# Editing a minibinder against a VOC domain-containing protein

The target is a VOC domain-containing protein.

Target sequence: MSRVQLALNVADLEGSVAFYAKLFGTEPAKRRPGYANFAITEPPLKLVLIEGEPGQDTRLDHLGVEVTTTDQVTAATERLREAGLATFEENDTSCCYALQDKVWVHGPGREPWEVYVVKAEADALGKGPAPAEGCCAEDQPTRKW

Starting binder sequence: GSDSDEDLIKAFRRLLREGQENADKMSKEEFDKRLEKAGKKFPNNPNFKVVRMILIHLFKHFQAEARRRKEEAAS

Predicted starting complex, target first:
């Protein structure tokens, strides 16, 4: 079973949480300073809200498809490469409170997509809140997304 | 005005159901037309743009799932 992930950058986190709670009929599954997410069951959707600068319009931060096995990530990587798309792989990465295998690809508008599996849950606060480059970055070299 | 968030939420739920139920029968162009028609009712609601984006991405996902199921059934 796969689940779509949508990550949004929003200027007003609390107002956005209130709106999306009404839109989807569910309360957030997680709230942290500058961060919230919703685990929506119908349809299967992980909605992530990341607080950005005041006064900005909401924008897409990134997209994703959550899969259930590493083999599915590997198969997705092979299919994307066969289709001629540039891919970036991150395996056994500790990022965003979880151990993950993933592959990144960009859409025609340079939208970052990840196909990923959560292999283990990590403490949400094991390293601390996300650095300035995003919720997943940690002293890593500059990434083009 | 008539483009309240409550009305937008109702429209979202209807469009989501339509997209989900018809992913194997409806083209992207047909769904886009339904979104365009709905958008005319919300000219001043800043949340419509984000709701539209969510619906577009979910519909693409529903179509991809429908295509994959056909491929599995054919193999």
């Amino acid at each position: 079973m796969s689940r779509v992930q949508l990550a949004l950058n929003v200027a007003d986190l609390e107002g956005s949480v209130a709106f999306y709670a009404k839109l989807f009929g569910t309360e957030p599954a997680k709230r942290r300073p500058g961060y919230a997410n919703f685990a929506i069951t119908e349809p299967p959707l992980k909605l992530v809200l990341i607080e950005g600068e005041p006064g900005q319009d909401t924008r897409l931060d990134h997209l994703g498809v959550e899969v259930t096995t590493t083999d599915q990530v590997t198969a997705a990587t092979e299919r994307l490469r066969e289709a001629g798309l540039a891919t970036f792989e991150e395996n056994d990465t500790s990022c965003c409170y979880a151990l993950q295998d993933k592959v990144w690809v960009h859409g025609p508008g340079r939208e970052p997509w990840e196909v990923y599996v959560v292999k283990a849950e990590a403490d949400a606060l094991g390293k601390g809140p996300a650095p300035a480059e995003g919720c997943c970055a940690e002293d890593q070299p500059t990434r083009k997304w | 005005g008539s483009d309240s968030d409550e009305d937008l939420i109702k429209a979202f739920r209807r469009l989501l159901r339509e997209g989900q139920e018809n992913a194997d029968k409806m083209s992207k162009e047909e769904f886009d037309k339904r979104l365009e028609k709905a958008g005319k009712k919300f000219p001043n609601n800043p949340n419509f743009k984000v709701v539209r984006m969510i619906l577009i991405h979910l519909f693409k996902h529903f179509q991809a799932e429908a295509r994959r199921r056909k491929e599995e059934a054919a193999s």

All structures and binding effects here are computed estimates that await experimental confirmation.

## L16Y/F62Y

Following L16Y/F62Y, the binder is predicted to hold the target less tightly. In the starting design, binder Leu16 (helix 1) and Phe62 (helix 3) both rest against Pro43 in a target loop. The variant has no reliable bound pose, so its contacts are unknown, but tyrosine's hydroxyl and added bulk may suit this nonpolar contact poorly. The starting design remains the template, the best design so far and the basis for the next variant.

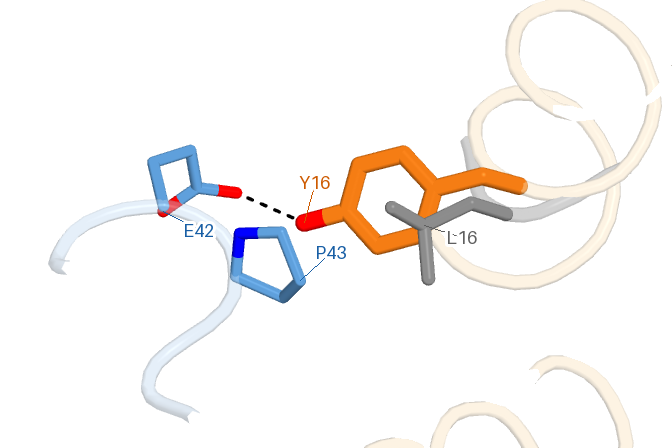
L16Y beside target Glu42 and Pro43, with the old side chain in gray, the new one in orange and target residues in blue. Throughout, dashed lines are the polar contacts of just the one model drawn; only those that persist from model to model count as bonds in the text.

## V50M/M53F

For V50M/M53F, the predicted effect on binding is unfavorable. On binder helix 3, Val50 meets target Thr58 and Met53 meets target Leu60. Both replacements stay hydrophobic, yet the variant cannot be placed with confidence, suggesting a problem of size or shape. Neither edit is kept.

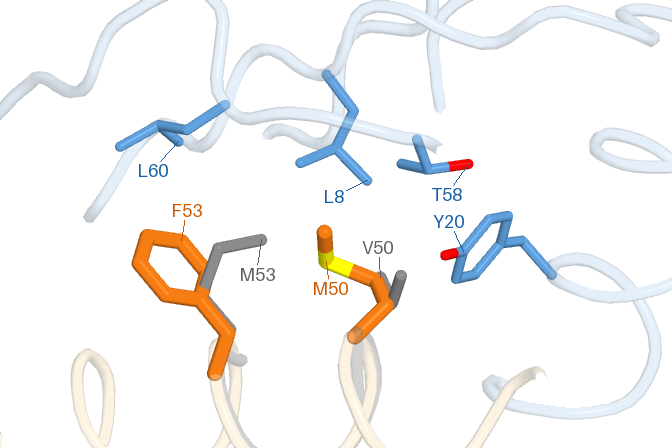
V50M/M53F laid onto the template's pose, near target Leu8, Tyr20, Thr58 and Leu60.

## N44H/H57V

With N44H/H57V in place, predicted binding rises. Binder position 44 lies in a loop and makes no lasting target contact as either residue. On helix 3, His57 lies against target Leu6 and Leu63, whereas Val57 meets target Val4. Binder Met53 also loses its contact with target Leu60.

A small nonpolar side chain plausibly suits these aliphatic strand residues better than a polar ring, although the two edits are not tested separately. This variant becomes the template.

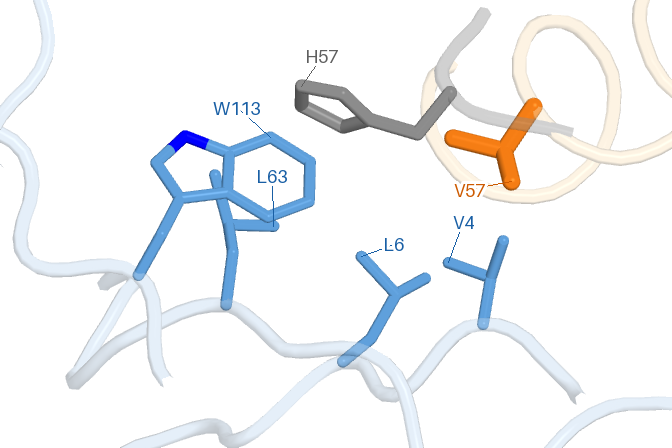
H57V with target Val4, Leu6, Leu63 and Trp113.

## I9W/I54W

Relative to the template, I9W/I54W is predicted to make a far poorer binder. Ile9 on binder helix 1 nestles against target Phe19, Lys22 and Leu23, while Ile54 on helix 3 contacts target Leu6 and Phe24. No dependable pose emerges with the tryptophans, perhaps because one or both rings are too large for the space. The template stays.

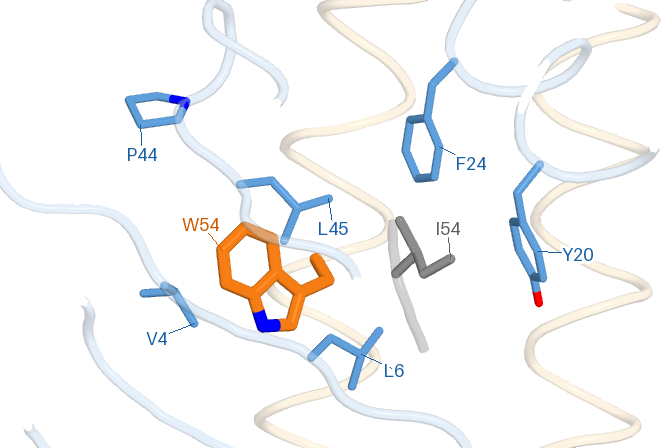
I54W among target Val4, Leu6, Tyr20, Phe24, Pro44 and Leu45.

## V51D/H61W

Variant V51D/H61W shows a large loss in computed affinity. On the template's helix 3, Val51 touches target Phe19 and Leu23, and His61 touches target Pro44. The variant's placement is uncertain. Burying a charged aspartate against hydrophobic residues is likely to be costly, though this pair alone cannot assign the blame. The variant is set aside.

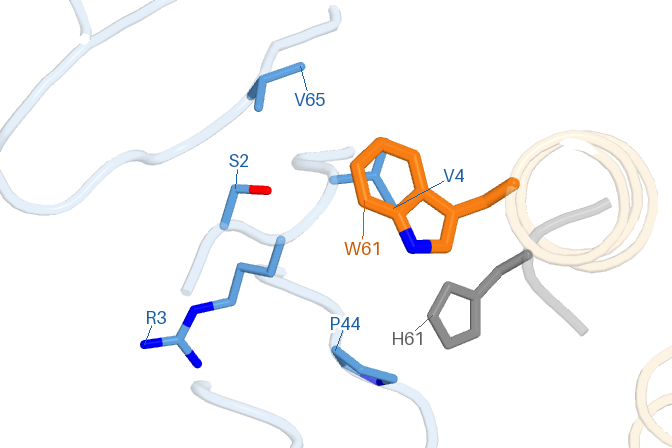
H61W near target Ser2, Arg3, Val4, Pro44 and Val65.

## L8A

Following L8A, the binder is expected to bind much less tightly. Leu8 on binder helix 1 only grazes target Phe19, yet the alanine variant has no trustworthy pose. So light a contact does not explain the loss; leucine may instead help support the binder's own fold. Leu8 stays.

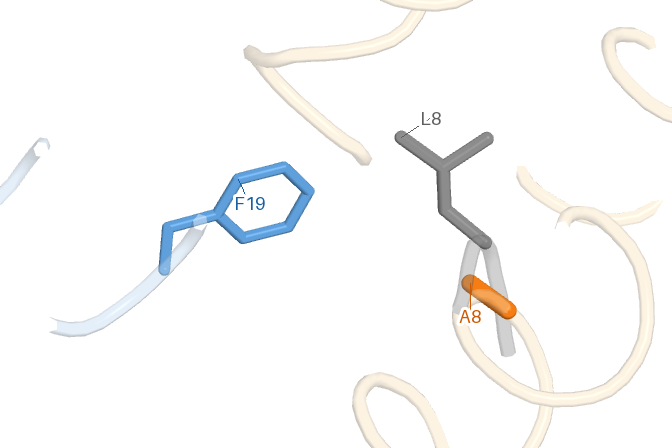
L8A beside target Phe19.

## D5L/F12M

The prediction for D5L/F12M is strongly unfavorable. On binder helix 1, Asp5 lies against target Phe19, and Phe12 against target Leu23 and Phe24. The new contacts cannot be modelled reliably. Flexible methionine may be a poor substitute for a flat ring on this hydrophobic patch, but D5L could also contribute. Both edits are dropped.

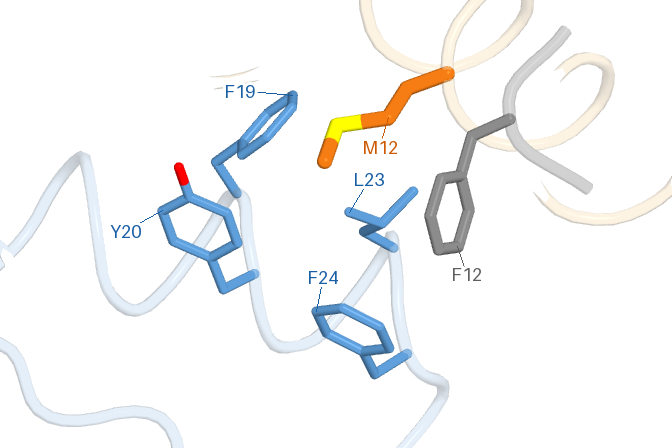
F12M with target Phe19, Tyr20, Leu23 and Phe24.

## D5F/F12M

With D5F/F12M in place, predicted binding falls sharply. A ring at binder position 5 could in principle stack on target Phe19, the neighbor of the template's Asp5, but no convincing pose appears. This variant and the previous one both remove binder Asp5 and Phe12, so either removal could account for the losses. The template is unchanged.

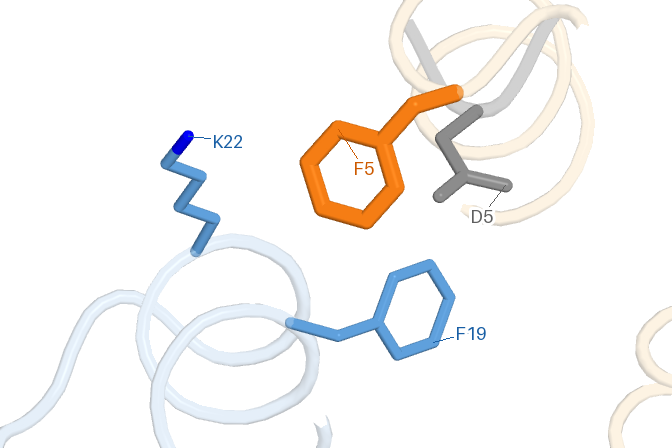
D5F near target Phe19 and Lys22.

## E6K/F12Q

Compared with the template, E6K/F12Q gives a much weaker predicted binder, with no settled pose. Glu6 on binder helix 1 has no consistent target contact. Suspicion therefore falls on replacing binder Phe12 with a polar amide beside target Leu23 and Phe24, although the charge reversal at position 6 is not ruled out. Neither edit goes forward.

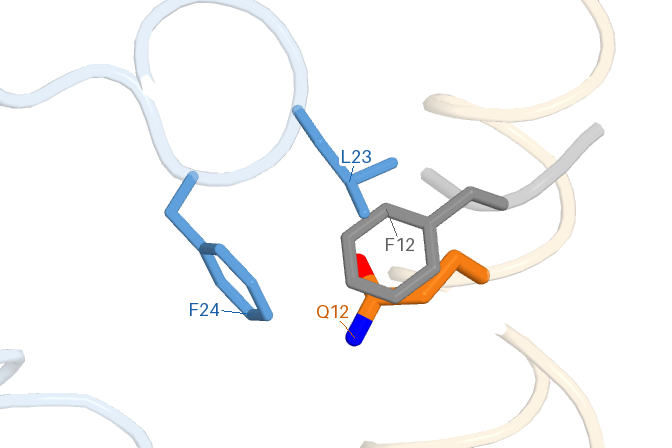
F12Q beside target Leu23 and Phe24.

## Q20K/E36D

Variant Q20K/E36D shows a gain in computed affinity. Gln20 on binder helix 1 only brushes target Glu42, while positively charged Lys20 forms a salt bridge with that loop residue. Binder position 36, on helix 2, has no stable target contact before or after.

The bridge is the visible change, but exposed charge pairs often add little net stability, and the gain cannot be assigned to either edit alone. Both enter the template.

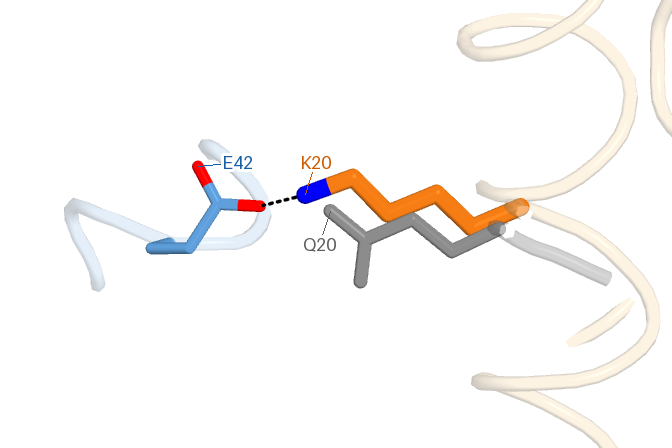
Q20K beside target Glu42.

## F12W/L58N

Following F12W/L58N, the binder is predicted to bind far less tightly. Binder Trp12 keeps phenylalanine's contacts with target Leu23 and Phe24 and adds a hydrogen bond to the Leu23 backbone. On binder helix 3, Asn58 touches target Pro43 just as Leu58 does.

These contacts do not explain the loss. Possible costs are fitting in the larger ring or stripping water from asparagine at a nonpolar site. The template is retained.

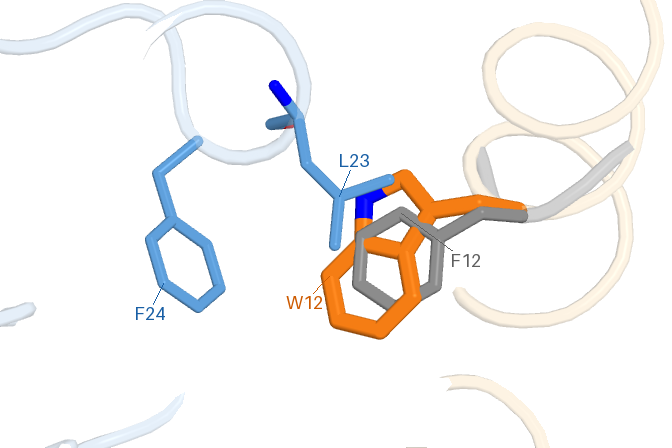
F12W with target Leu23 and Phe24.

## K20E

For K20E, the predicted effect on binding is about neutral. Binder Lys20 gives up its salt bridge with target Glu42, and Glu20 finds no steady partner on the target. Since even a charge reversal is tolerated, the bridge probably contributes little and may not explain the earlier gain. The template keeps Lys20.

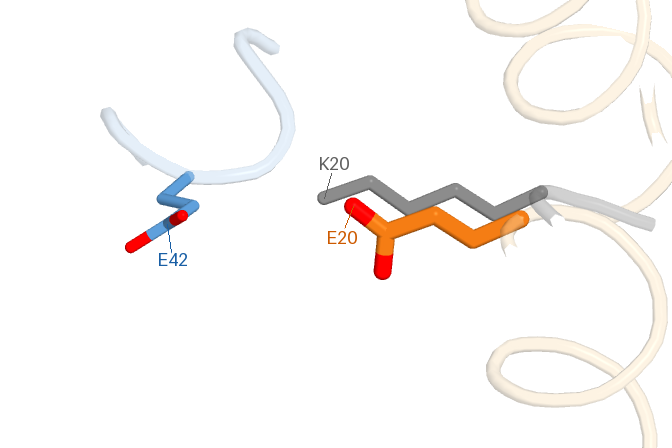
K20E near target Glu42.

## F12T/K20A

With F12T/K20A in place, modelled binding falls. Binder Thr12 still reaches target Leu23 but not Phe24, and Ala20 loses the bridge to target Glu42. Binder Val51 and Ile54 also part from target Leu23 and Phe24, respectively. In exchange, binder Arg13 hydrogen-bonds to the backbone of target Leu23, and binder Lys49 forms a salt bridge with target Asp57.

Given the tolerance at position 20, reduced hydrophobic packing from F12T is the likelier cause, and the new polar contacts apparently do not compensate. Both edits are discarded.

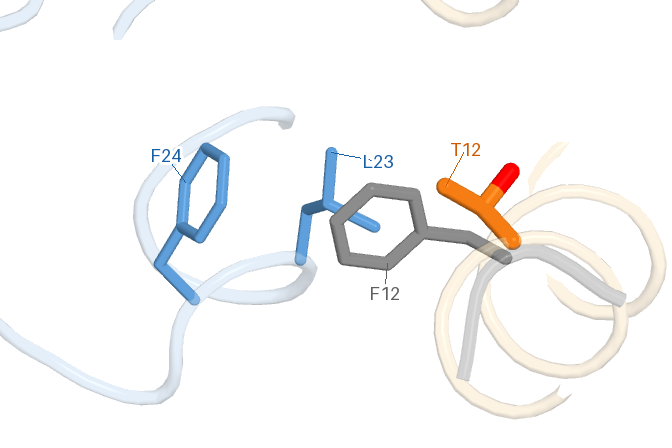
F12T beside target Leu23 and Phe24.

## I9A

Relative to the template, I9A is expected to make a far poorer binder. Binder Ile9 spans Phe19, Lys22 and Leu23 on the target helix, and trimming it leaves no credible pose. Alanine's single methyl group is probably too short to cover that surface. Ile9 stays.

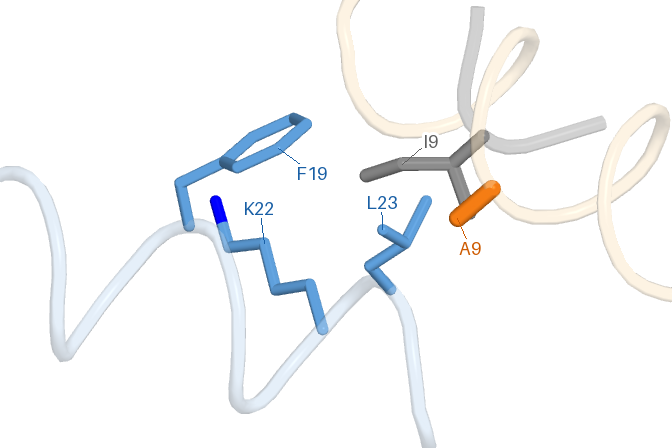
I9A with target Phe19, Lys22 and Leu23.

## N47D

Variant N47D shows a large loss in predicted affinity. Asn47 on binder helix 3 sits against target Phe19, and the aspartate variant cannot be positioned reliably. The two side chains are nearly the same size, so the likely problem is the negative charge beside an aromatic ring, or the loss of the amide's hydrogen-bond donor. Asn47 is retained.

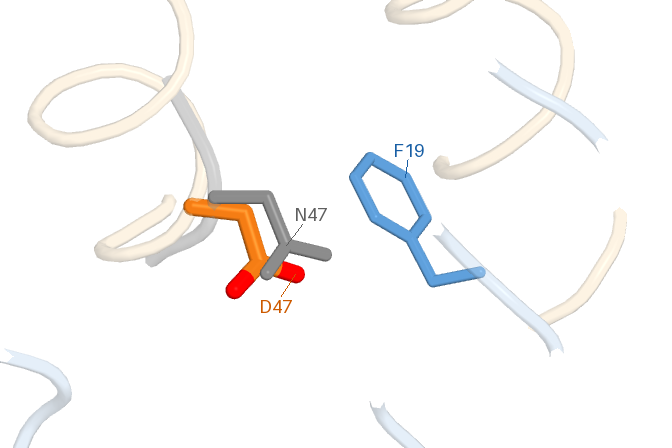
N47D beside target Phe19.

## D5G/L58Y

Following D5G/L58Y, the binder is predicted to hold the target much less tightly. Binder Gly5 loses aspartate's contact with target Phe19. Binder Tyr58 keeps leucine's contact with target Pro43, hydrogen-bonds to its backbone and also reaches target Phe24 and Leu45. Elsewhere, binder Ile54 gains target Leu45, while binder Lys20 loses its salt bridge.

Added contacts need not mean a better design. Glycine may destabilize helix 1 as well as uncover target Phe19, or tyrosine may crowd its site. Neither edit is kept.

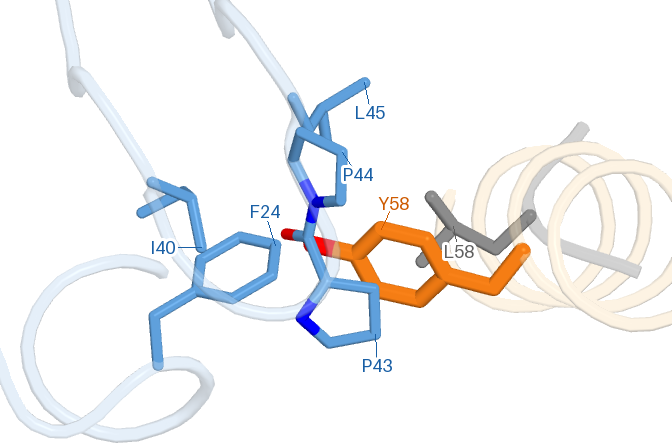
L58Y among target Phe24, Ile40, Pro43, Pro44 and Leu45.

## L8F/N47K

The computed effect of L8F/N47K is strongly unfavorable. In the current template, Leu8 and Asn47 both lean on target Phe19, whereas the variant has no well-defined pose. Trouble with a charge at binder position 47 would fit the N47D result, but the bulkier Phe8 may also interfere. The template stands.

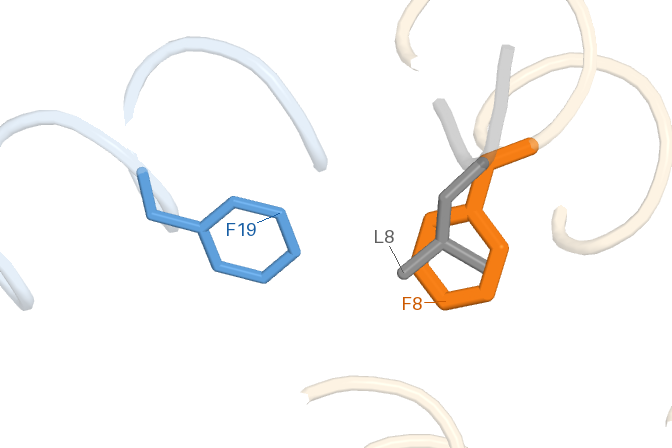
L8F beside target Phe19.

## L8F/V57G

With L8F/V57G in place, predicted binding drops steeply. Binder Leu8 contacts target Phe19 and binder Val57 contacts target Val4, but their replacements cannot be placed with confidence. Glycine removes a nonpolar side chain and may loosen helix 3. L8F is shared with the previous variant, however, so either edit could be responsible. Both are dropped.

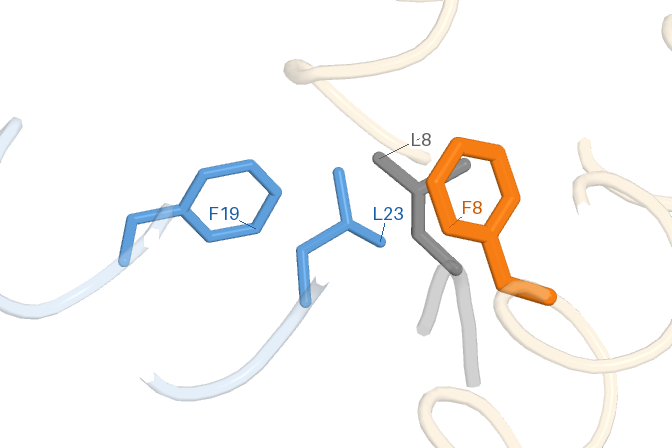
L8F with target Phe19 and Leu23.

## H61W

Relative to the template, H61W is predicted to make a better binder. His61 on binder helix 3 touches target Pro44, whereas Trp61 lies across target Arg3, Val4 and Val65. The broad indole ring probably covers this strand surface more effectively. Binder Leu58 also gains target Leu45, while binder Leu8 and Ile9 lose target Phe19 and binder Ile54 loses target Phe24.

The edit is kept. Its benefit here points to V51D as the cause of the V51D/H61W loss, although the template has changed in between.

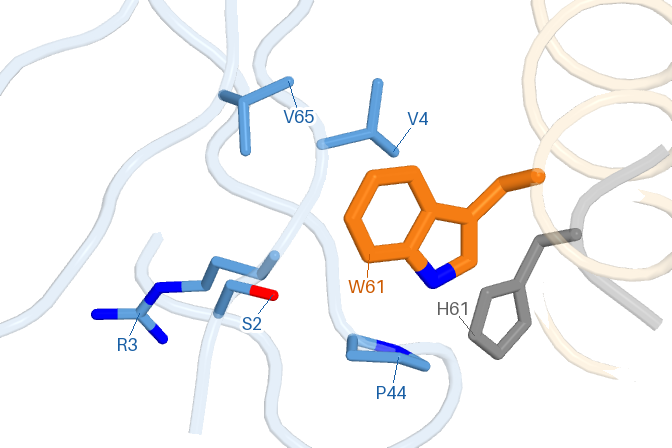
H61W with target Ser2, Arg3, Val4, Pro44 and Val65.

## Q20K/E36D/N44H/H57V/H61W

The best design overall combines Q20K/E36D/N44H/H57V/H61W. It is predicted to bind far better than the starting design, and its interface is modelled with confidence.

Final binder sequence: GSDSDEDLIKAFRRLLREGKENADKMSKEEFDKRLDKAGKKFPHNPNFKVVRMILIVLFKWFQAEARRRKEEAAS

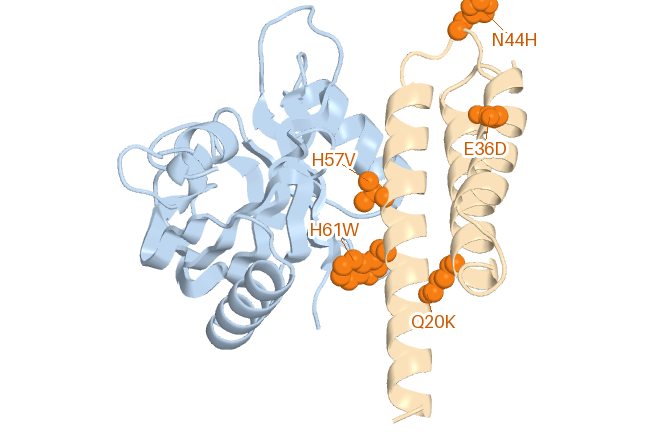
The whole final complex, with the target in pale blue, the binder in pale orange and side chains that differ from the start as orange spheres.

The predictions favor a largely hydrophobic face on binder helices 1 and 3, fitted around target Phe19, Leu23 and Phe24. On the binder, that means branched nonpolar side chains at Ile9 and Val51, phenylalanine at position 12 and neutral Asn47. Leu8 matters despite its marginal contact. Asp5 and Ile54 also seem worth keeping, though they, like Phe12 and Val51, are only edited in pairs.

Against the target strands around Val4, the predictions favor tryptophan at binder position 61 and, less certainly, a small nonpolar valine at 57. Around target Pro43, they favor retaining the binder's nonpolar Leu16, Leu58 and Phe62. Binder Lys20 can pair with target Glu42, but its charge appears dispensable.

The predictions disfavor trimming binder Leu8 or Ile9 to alanine and placing aspartate at position 47. Paired edits also caution against charge at position 51, replacing Phe12, glycine in the interface helices and extra bulk at positions 9 and 54. On this target, a new hydrogen bond or salt bridge does not appear to make up for disturbed hydrophobic packing.